# Designing a nanobody against a DUF1488 domain protein

The target is a DUF1488 domain-containing protein from unclassified Hyphomicrobiales.

Target sequence: MPLLTDPDSAFIRTERGVAFAMREGSTRQACLVTMEALQDMRTKYHADALETSEEEVFQARRPEIEAIARAKFDRGDLSDDGMVEVRAADIS

Starting nanobody, numbered sequentially along the chain: QVQLQESGGGTVQPGGSLKLSCSAAPEPTSRILSMGWFRQAPGQEREFVAGIPLVFGLIYYADSVKGRFTISRDNAMNAVYLQMNSVKAEDTAVYYCAASERFLVSEDEDKYDYWGQGTQVTVSS

Predicted starting complex, target first:
């Protein structure tokens, strides 16, 4: 079953990055976009606003990040504990 | 093996409050990555109430309890709490703590690896 956008749009900043959820049916799958990925996106797409927080970058780029997470989930690219991680290498 | 222990059940009047607790033993255990609450009223199937992934704090509630119940966690332990406010007769049930070794919260019982024995909550009208 594909991952879909979670309509609650909840997210939390952690030391590792921004954690968020996507839906697989009645299951909310934990996802993470790494701090490094958010920092790379800020540099690449938001260079004129370097004071933009990682959370603000996440909110601005969330559909793109979620599309990457969906693709990784669809091909079974999960961490050992079953989390979907969107890393800097995934952004290019 | 991981064992879940619920506490805090009892009798409460409609509109009242009650706080349930659940802890995992042996502590600490890194294998539990989410915890939640289910409940079962007599003659009904067990239903999801609330859940929280223990690492990230992303909280999810069943629609029937949103705004009335609050799930929280103890960051130092694999423990969760359910604060039940504005309780209704419909909240009468056995409440079960559940835990998963995956970073997910689900209404599907099959996603959970460990279950407590349950604690009775009775809302007397």
């Amino acid at each position: 079953m594909p991952l879909l956008t979670d309509p609650d749009s909840a997210f939390i900043r952690t030391e590792r990055g921004v954690a968020f959820a996507m839906r697989e049916g009645s299951t909310r799958q934990a996802c993470l976009v790494t701090m490094e990925a958010l920092q790379d996106m800020r540099t690449k797409y938001h260079a004129d606003a370097l004071e933009t927080s990682e959370e603000e970058v996440f909110q601005a780029r969330r559909p793109e990040i979620e599309a990457i997470a969906r693709a990784k989930f669809d091909r079974g690219d999960l961490s050992d504990d079953g989390m979907v991680e969107v890393r800097a290498a995934d952004i290019s | 093996q991981v064992q879940l222990q619920e506490s805090g059940g009892g009798t409460v009047q409609p509109g009242g409050s009650l706080k349930l607790s659940c802890s995992a033993a042996p502590e600490p255990t890194s294998r539990i990555l989410s915890m939640g609450w289910f409940r079962q009223a007599p003659g009904q199937e067990r239903e999801f109430v609330a859940g929280i992934p223990l690492v990230f704090g992303l909280i999810y509630y069943a629609d029937s309890v949103k705004g009335r119940f609050t799930i929280s966690r103890d960051n130092a332990m694999n423990a969760v709490y359910l604060q039940m406010n504005s309780v209704k007769a419909e909240d009468t049930a056995v409440y079960y703590c559940a835990a998963s070794e995956r970073f997910l919260v689900s209404e599907d019982e099959d996603k959970y690896d460990y279950w407590g024995q349950g604690t009775q909550v009775t809302v007397s009208s």

Every structure and outcome below is a computed prediction, plausible but untested by experiment.

## Step 1: S106W

Is the S106W variant predicted to bind worse than the starting design? Yes, it is worse. Ser106, in the binder's CDR3, rests against the target's Thr27 and hydrogen-bonds to it and to the backbone of Ser26. With tryptophan there, the model finds no reliable way to dock the binder. The large ring probably cannot fit where a small hydroxyl does, so serine stays.

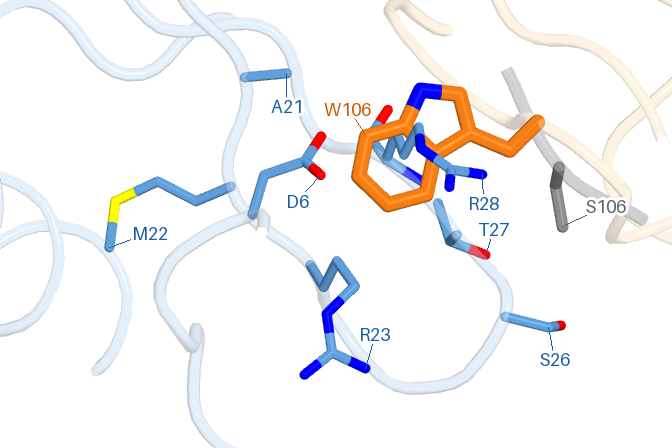
S106W laid onto the earlier pose near the target's Ser26, Thr27 and Arg28, with the old side chain gray, the new one orange and target residues blue. Dashes in these pictures mark polar contacts in a single prediction; the text follows the consensus of the predictions, so the two can differ.

## Step 2: L58F

Does L58F improve the predicted affinity? No, affinity is steady. Leu58 in CDR2 lies across a largely hydrophobic patch formed by the target's Ala10, Phe11, Ile12 and Phe20. Phenylalanine covers the same ground and also reaches Ala21. Leucine seems to satisfy the patch already, and it remains.

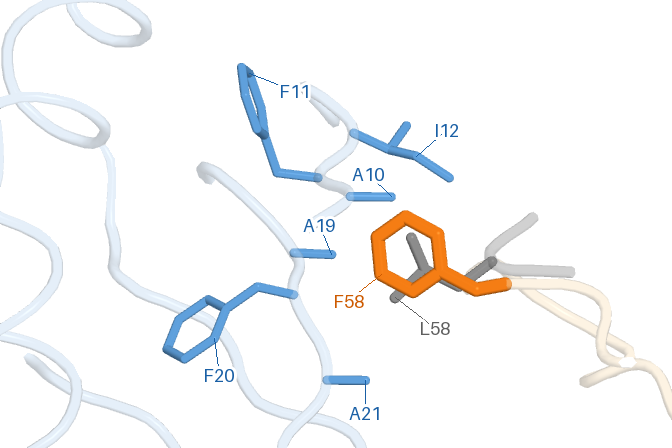
L58F with the target's Ala10, Phe11, Ile12, Phe20 and Ala21.

## Step 3: F56V

Is F56V a good or a bad idea for binding? Neither, really: predicted binding holds steady. Phe56 in CDR2 touches the target's Thr14, Ala19 and Met83. The smaller valine loses Thr14 but holds the others, which suggests that hydrophobic contact with Ala19 and Met83 is enough. The mutation is not kept.

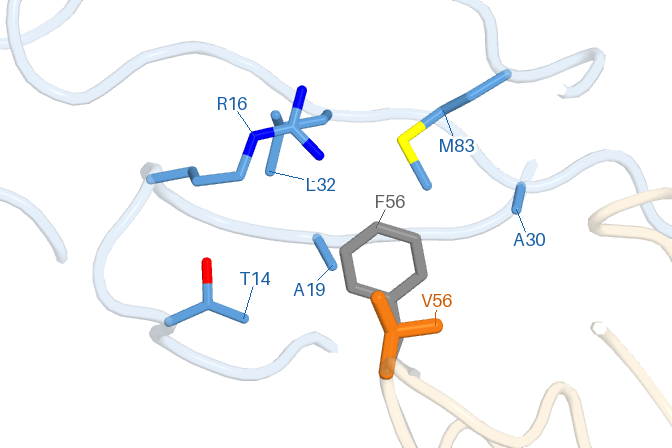
F56V with the target's Thr14, Ala19 and Met83.

## Step 4: L33R

Is the predicted effect of L33R on affinity positive, negative or null? Positive, and large. Leu33 in CDR1 sits against the target's Asp81, offering only hydrocarbon to a charged carboxylate. Arginine keeps the contact and adds a salt bridge, although the binder's Phe103 stops packing against the target's Ala30. Giving the aspartate a suitable polar partner is the likely benefit. This variant becomes the running best.

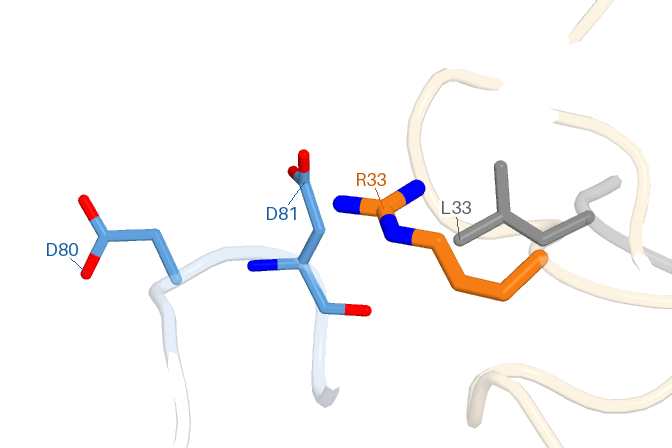
L33R with the target's Asp80 and Asp81.

## Step 5: L58I

Is the L58I variant expected to bind worse than the running best? No, it is equivalent. The binder's Leu58 now touches the target's Ala19 as well as its earlier partners. Isoleucine keeps Ile12, Ala19 and Phe20 but lets go of Ala10 and Phe11, while the binder's Tyr60 leaves the target's Ala21. The patch appears to accept hydrophobic side chains of several shapes. Leucine stays.

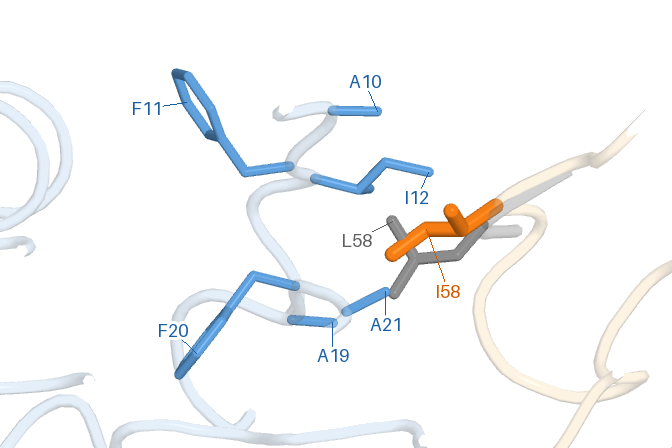
L58I with the target's Ala10, Phe11, Ile12, Ala19 and Phe20.

## Step 6: L104E

Does L104E raise the modelled affinity? No, affinity drops sharply. Leu104 in CDR3 leans on the target's Thr27, and with glutamate in its place the complex has no dependable predicted arrangement. One possible cause is the cost of bringing a carboxylate into the interface without a partner, but there are no new contacts to check that against. The mutation is discarded.

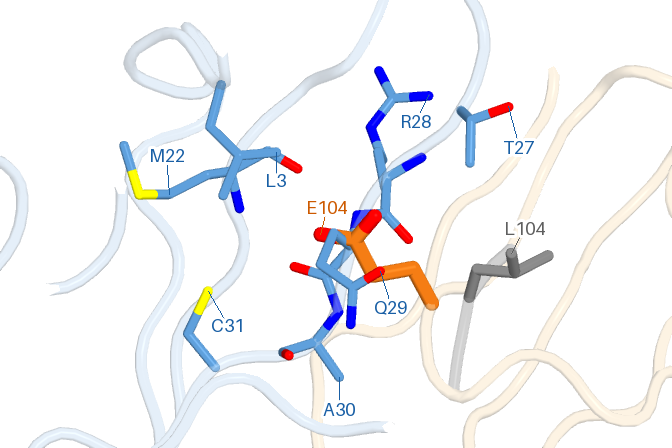
L104E laid onto the earlier pose, near the target's Thr27, Arg28 and Gln29.

## Step 7: R102K

What about R102K: good idea or bad? A good idea, as predicted affinity rises. Arg102 in CDR3 only grazes the target's Gly82. Lysine settles against Asp81 and Gly82 and hydrogen-bonds to the backbone of Asp80, though the binder's Tyr60 loses the target's Ala21. Both side chains are positive, so the gain probably comes from how the slimmer lysine fits this acidic loop. R102K joins L33R in the running best.

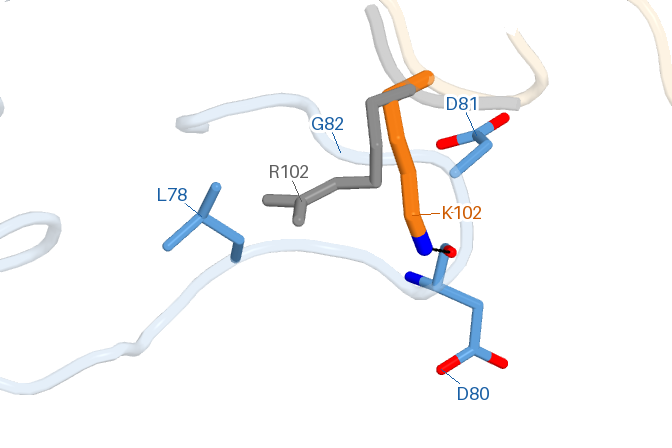
R102K with the target's Asp80, Asp81 and Gly82.

## Step 8: R33H

Is the computed effect of R33H positive, negative or null? Null. Histidine still touches the target's Asp81, but the salt bridge goes, as does the contact between the binder's Lys102 and that aspartate. The salt bridge therefore looks dispensable here. Perhaps a polar hydrogen-bond donor is company enough for Asp81, especially with Lys102 now nearby. Arginine is retained.

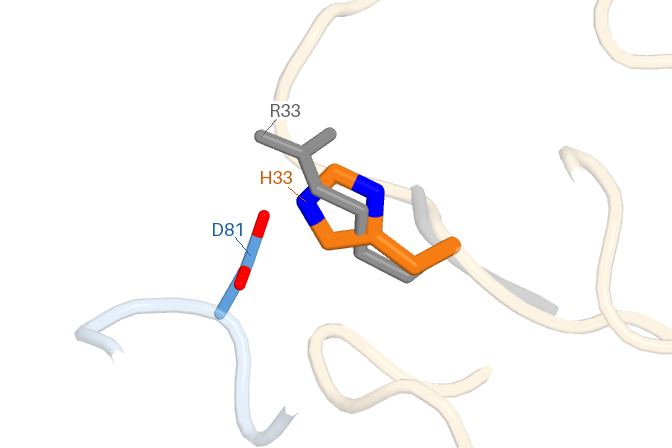
R33H with the target's Asp81.

## Step 9: F103N

Is F103N predicted to bind worse than the running best? Yes, it is worse. Phe103 in CDR3 forms backbone-to-backbone hydrogen bonds with the target's Ala30 and Asp81 and presses against Asp81 and Met83. Asparagine keeps the Ala30 bond, touches Ala30 and Met83 and bonds to the Asp81 backbone, but no longer packs against Asp81.

Elsewhere, the binder's Arg33 loses its salt bridge and its Leu58 slips off the target's Ala10 and Phe11. A small polar amide is probably a poor substitute for hydrophobic bulk beside Met83, so phenylalanine stays.

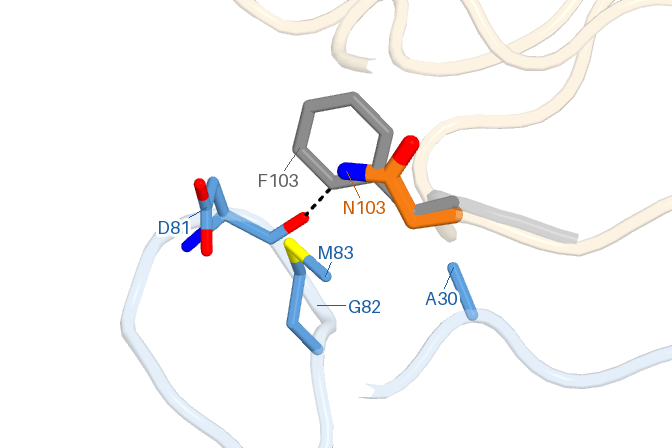
F103N with the target's Ala30, Asp81, Gly82 and Met83.

## Step 10: P53I

Does P53I improve the expected affinity? Yes, affinity improves. Pro53 in CDR2 has no lasting contact with the target, whereas isoleucine reaches the target's Ala30. The binder's Phe103 also settles back against Ala30, while its Lys102 loses the target's Gly82. Isoleucine likely fills out the hydrophobic packing around the alanine. The running best is now L33R/P53I/R102K.

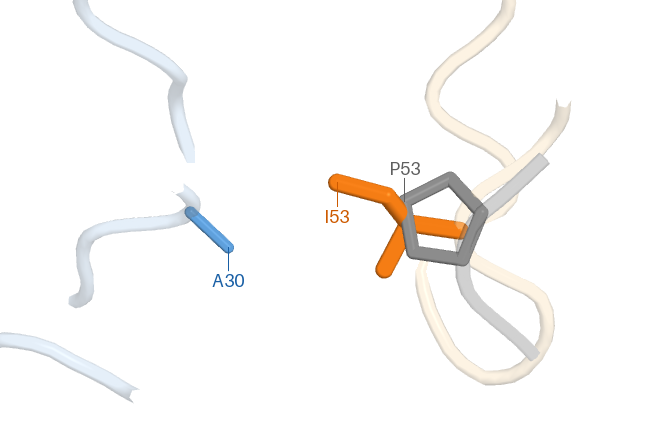
P53I with the target's Ala30.

## Step 11: L104R

Is L104R good or bad for binding? Neither, as predicted binding is unchanged. Arginine lies against the target's Thr27 just as leucine does, presumably using the hydrocarbon part of its long side chain. This position evidently tolerates a charge, which suggests that glutamate's trouble lies in its negative sign or shorter reach. Leucine remains.

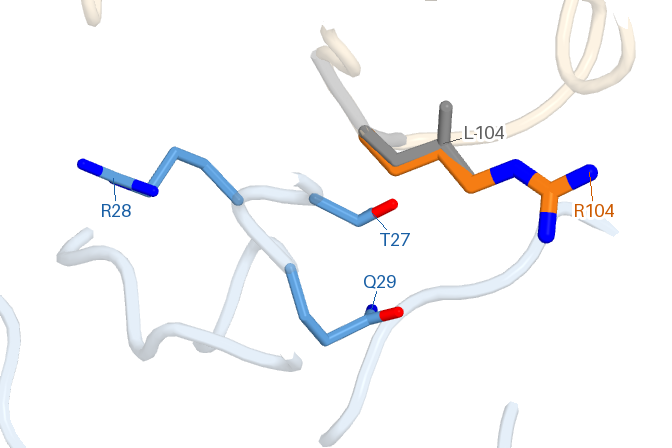
L104R with the target's Thr27, Arg28 and Gln29.

## Step 12: P28K

Is the modelled effect of P28K positive, negative or null? Null. Neither proline nor lysine at this CDR1 position holds a contact with the target, so the added charge seems to have nothing to act on. The mutation is not carried forward.

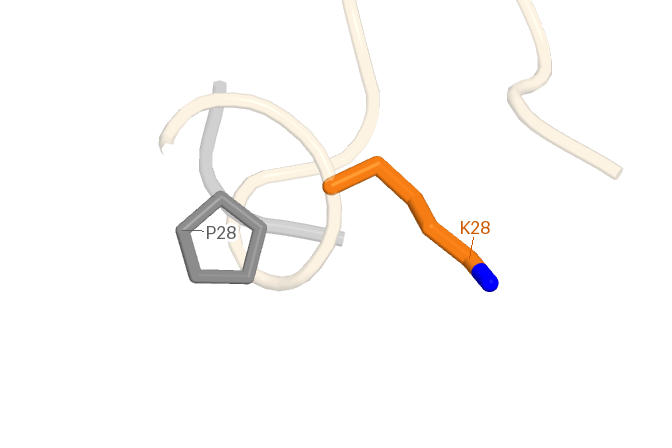
P28K, with no target residue close enough to be drawn.

## Step 13: E101K

Is the E101K variant expected to bind worse than the running best? No, it is equivalent. Swapping negative for positive near the target's Asp81 might seem attractive, but both glutamate and lysine at this CDR3 position merely brush the aspartate. They are probably too peripheral for their charge to matter. Glutamate stays.

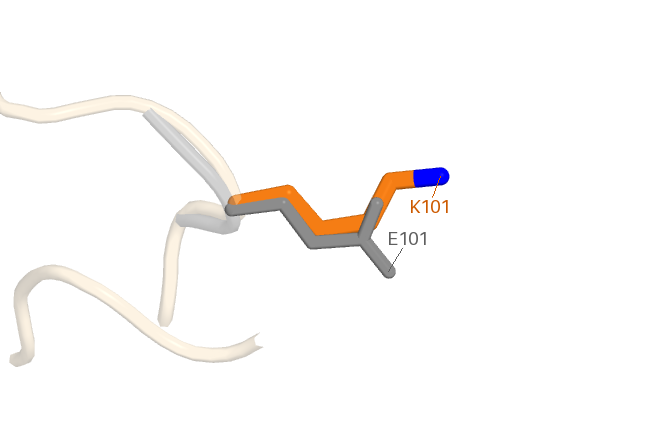
E101K, with no target residue near enough to show.

## Step 14: F103L

Does F103L improve the predicted affinity? No, affinity is steady. Leucine preserves the backbone hydrogen bonds to the target's Ala30 and Asp81 and the packing against Asp81 and Met83. It gives up packing against Ala30 and Gly82, while the binder's Phe56 picks up the target's Leu32. Set beside the asparagine result, this suggests that position 103 needs hydrophobic bulk but not necessarily a ring. Phenylalanine is retained.

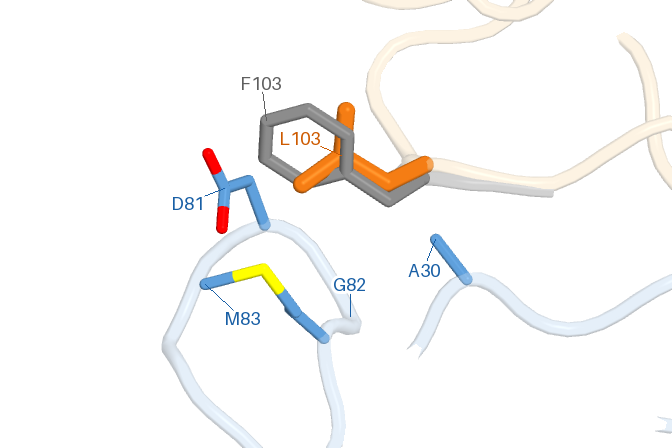
F103L with the target's Ala30, Asp81, Gly82 and Met83.

## Step 15: R33E

Is R33E a good or a bad idea? A bad idea, since predicted binding drops. Glutamate loses the salt bridge and hardly meets the target's Asp81 at all. Histidine also lacks the bridge yet costs nothing, so repulsion between the carboxylates is the likelier explanation. The running best keeps arginine.

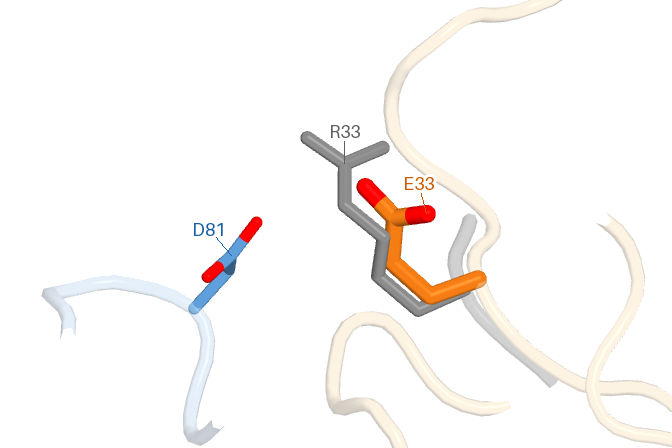
R33E with the target's Asp81.

## Step 16: S106G

Is the predicted effect of S106G positive, negative or null? Strongly negative. Without the serine side chain, the hydrogen bonds to the target's Ser26 and Thr27 vanish and only a glancing contact remains. The binder's Leu58 also loses the target's Ala10 and Phe11, and a new salt bridge from the binder's Lys111 to the target's Glu24 does not compensate.

Glycine may also loosen the loop. Since both larger and smaller replacements fare worse, serine seems to supply the right size and a well-placed hydroxyl, and it stays.

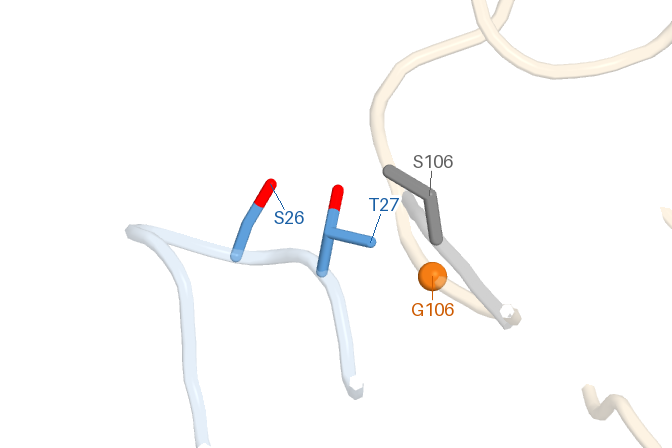
S106G with the target's Ser26 and Thr27.

## Step 17: L104I

Is L104I predicted to bind worse than the running best? No, it is equivalent. Isoleucine keeps leucine's contact with the target's Thr27 and adds Gln29, to no evident benefit. Position 104 appears to be flexible about shape, and leucine remains.

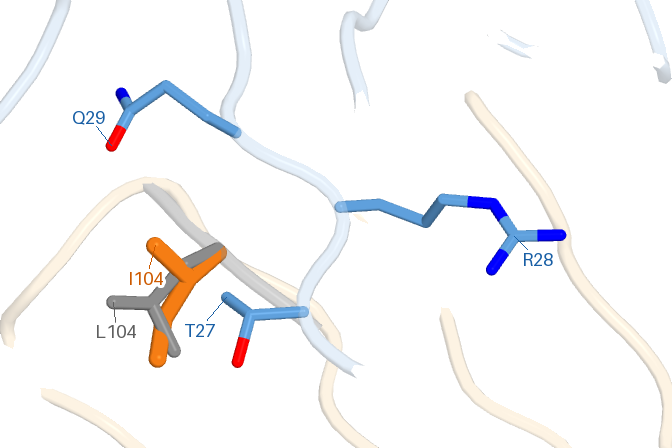
L104I with the target's Thr27, Arg28 and Gln29.

## What this target wants from a binder

The best design overall is L33R/P53I/R102K, predicted to bind far better than the starting nanobody and with a confidently modelled interface.

Final sequence: QVQLQESGGGTVQPGGSLKLSCSAAPEPTSRIRSMGWFRQAPGQEREFVAGIILVFGLIYYADSVKGRFTISRDNAMNAVYLQMNSVKAEDTAVYYCAASEKFLVSEDEDKYDYWGQGTQVTVSS

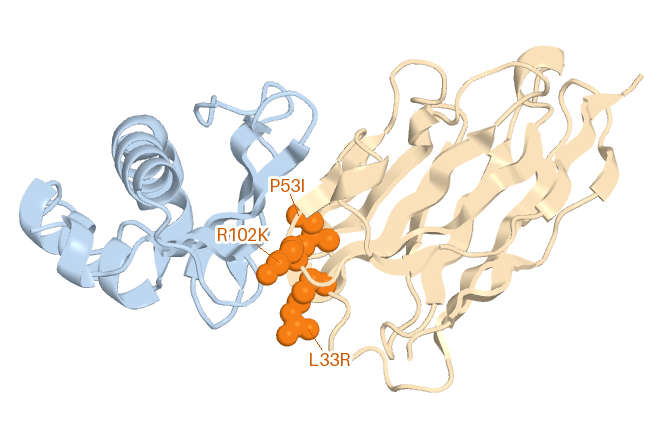
The final complex, with the target pale blue, the binder pale orange and the side chains changed by L33R/P53I/R102K as orange spheres.

The predictions favor a CDR3 that runs along the target's Ser26 to Ala30, held by backbone hydrogen bonds from the binder's Phe103, Val105 and Glu107. Within it, they favor serine at 106 and a sizeable hydrophobe, phenylalanine or leucine, at 103. Position 104 accepts leucine, isoleucine or arginine.

For the target's acidic Asp80 and Asp81 loop, they favor arginine or histidine at binder position 33 and lysine over arginine at 102. In CDR2 they favor hydrophobic side chains: isoleucine at 53 against the target's Ala30, phenylalanine or valine at 56 beside Ala19 and Met83, and leucine, isoleucine or phenylalanine at 58 over Ile12 and Phe20. The final model also has the binder's Tyr60 against the target's Arg28 and its framework Lys66 paired with Asp8, though no mutation tests either.

The changes to avoid, according to the predictions, are glutamate at 33 or 104, asparagine at 103, and tryptophan or glycine at 106. Lysine at 28 or 101 brings no expected gain, so positive charge seems useful only where it actually engages the target.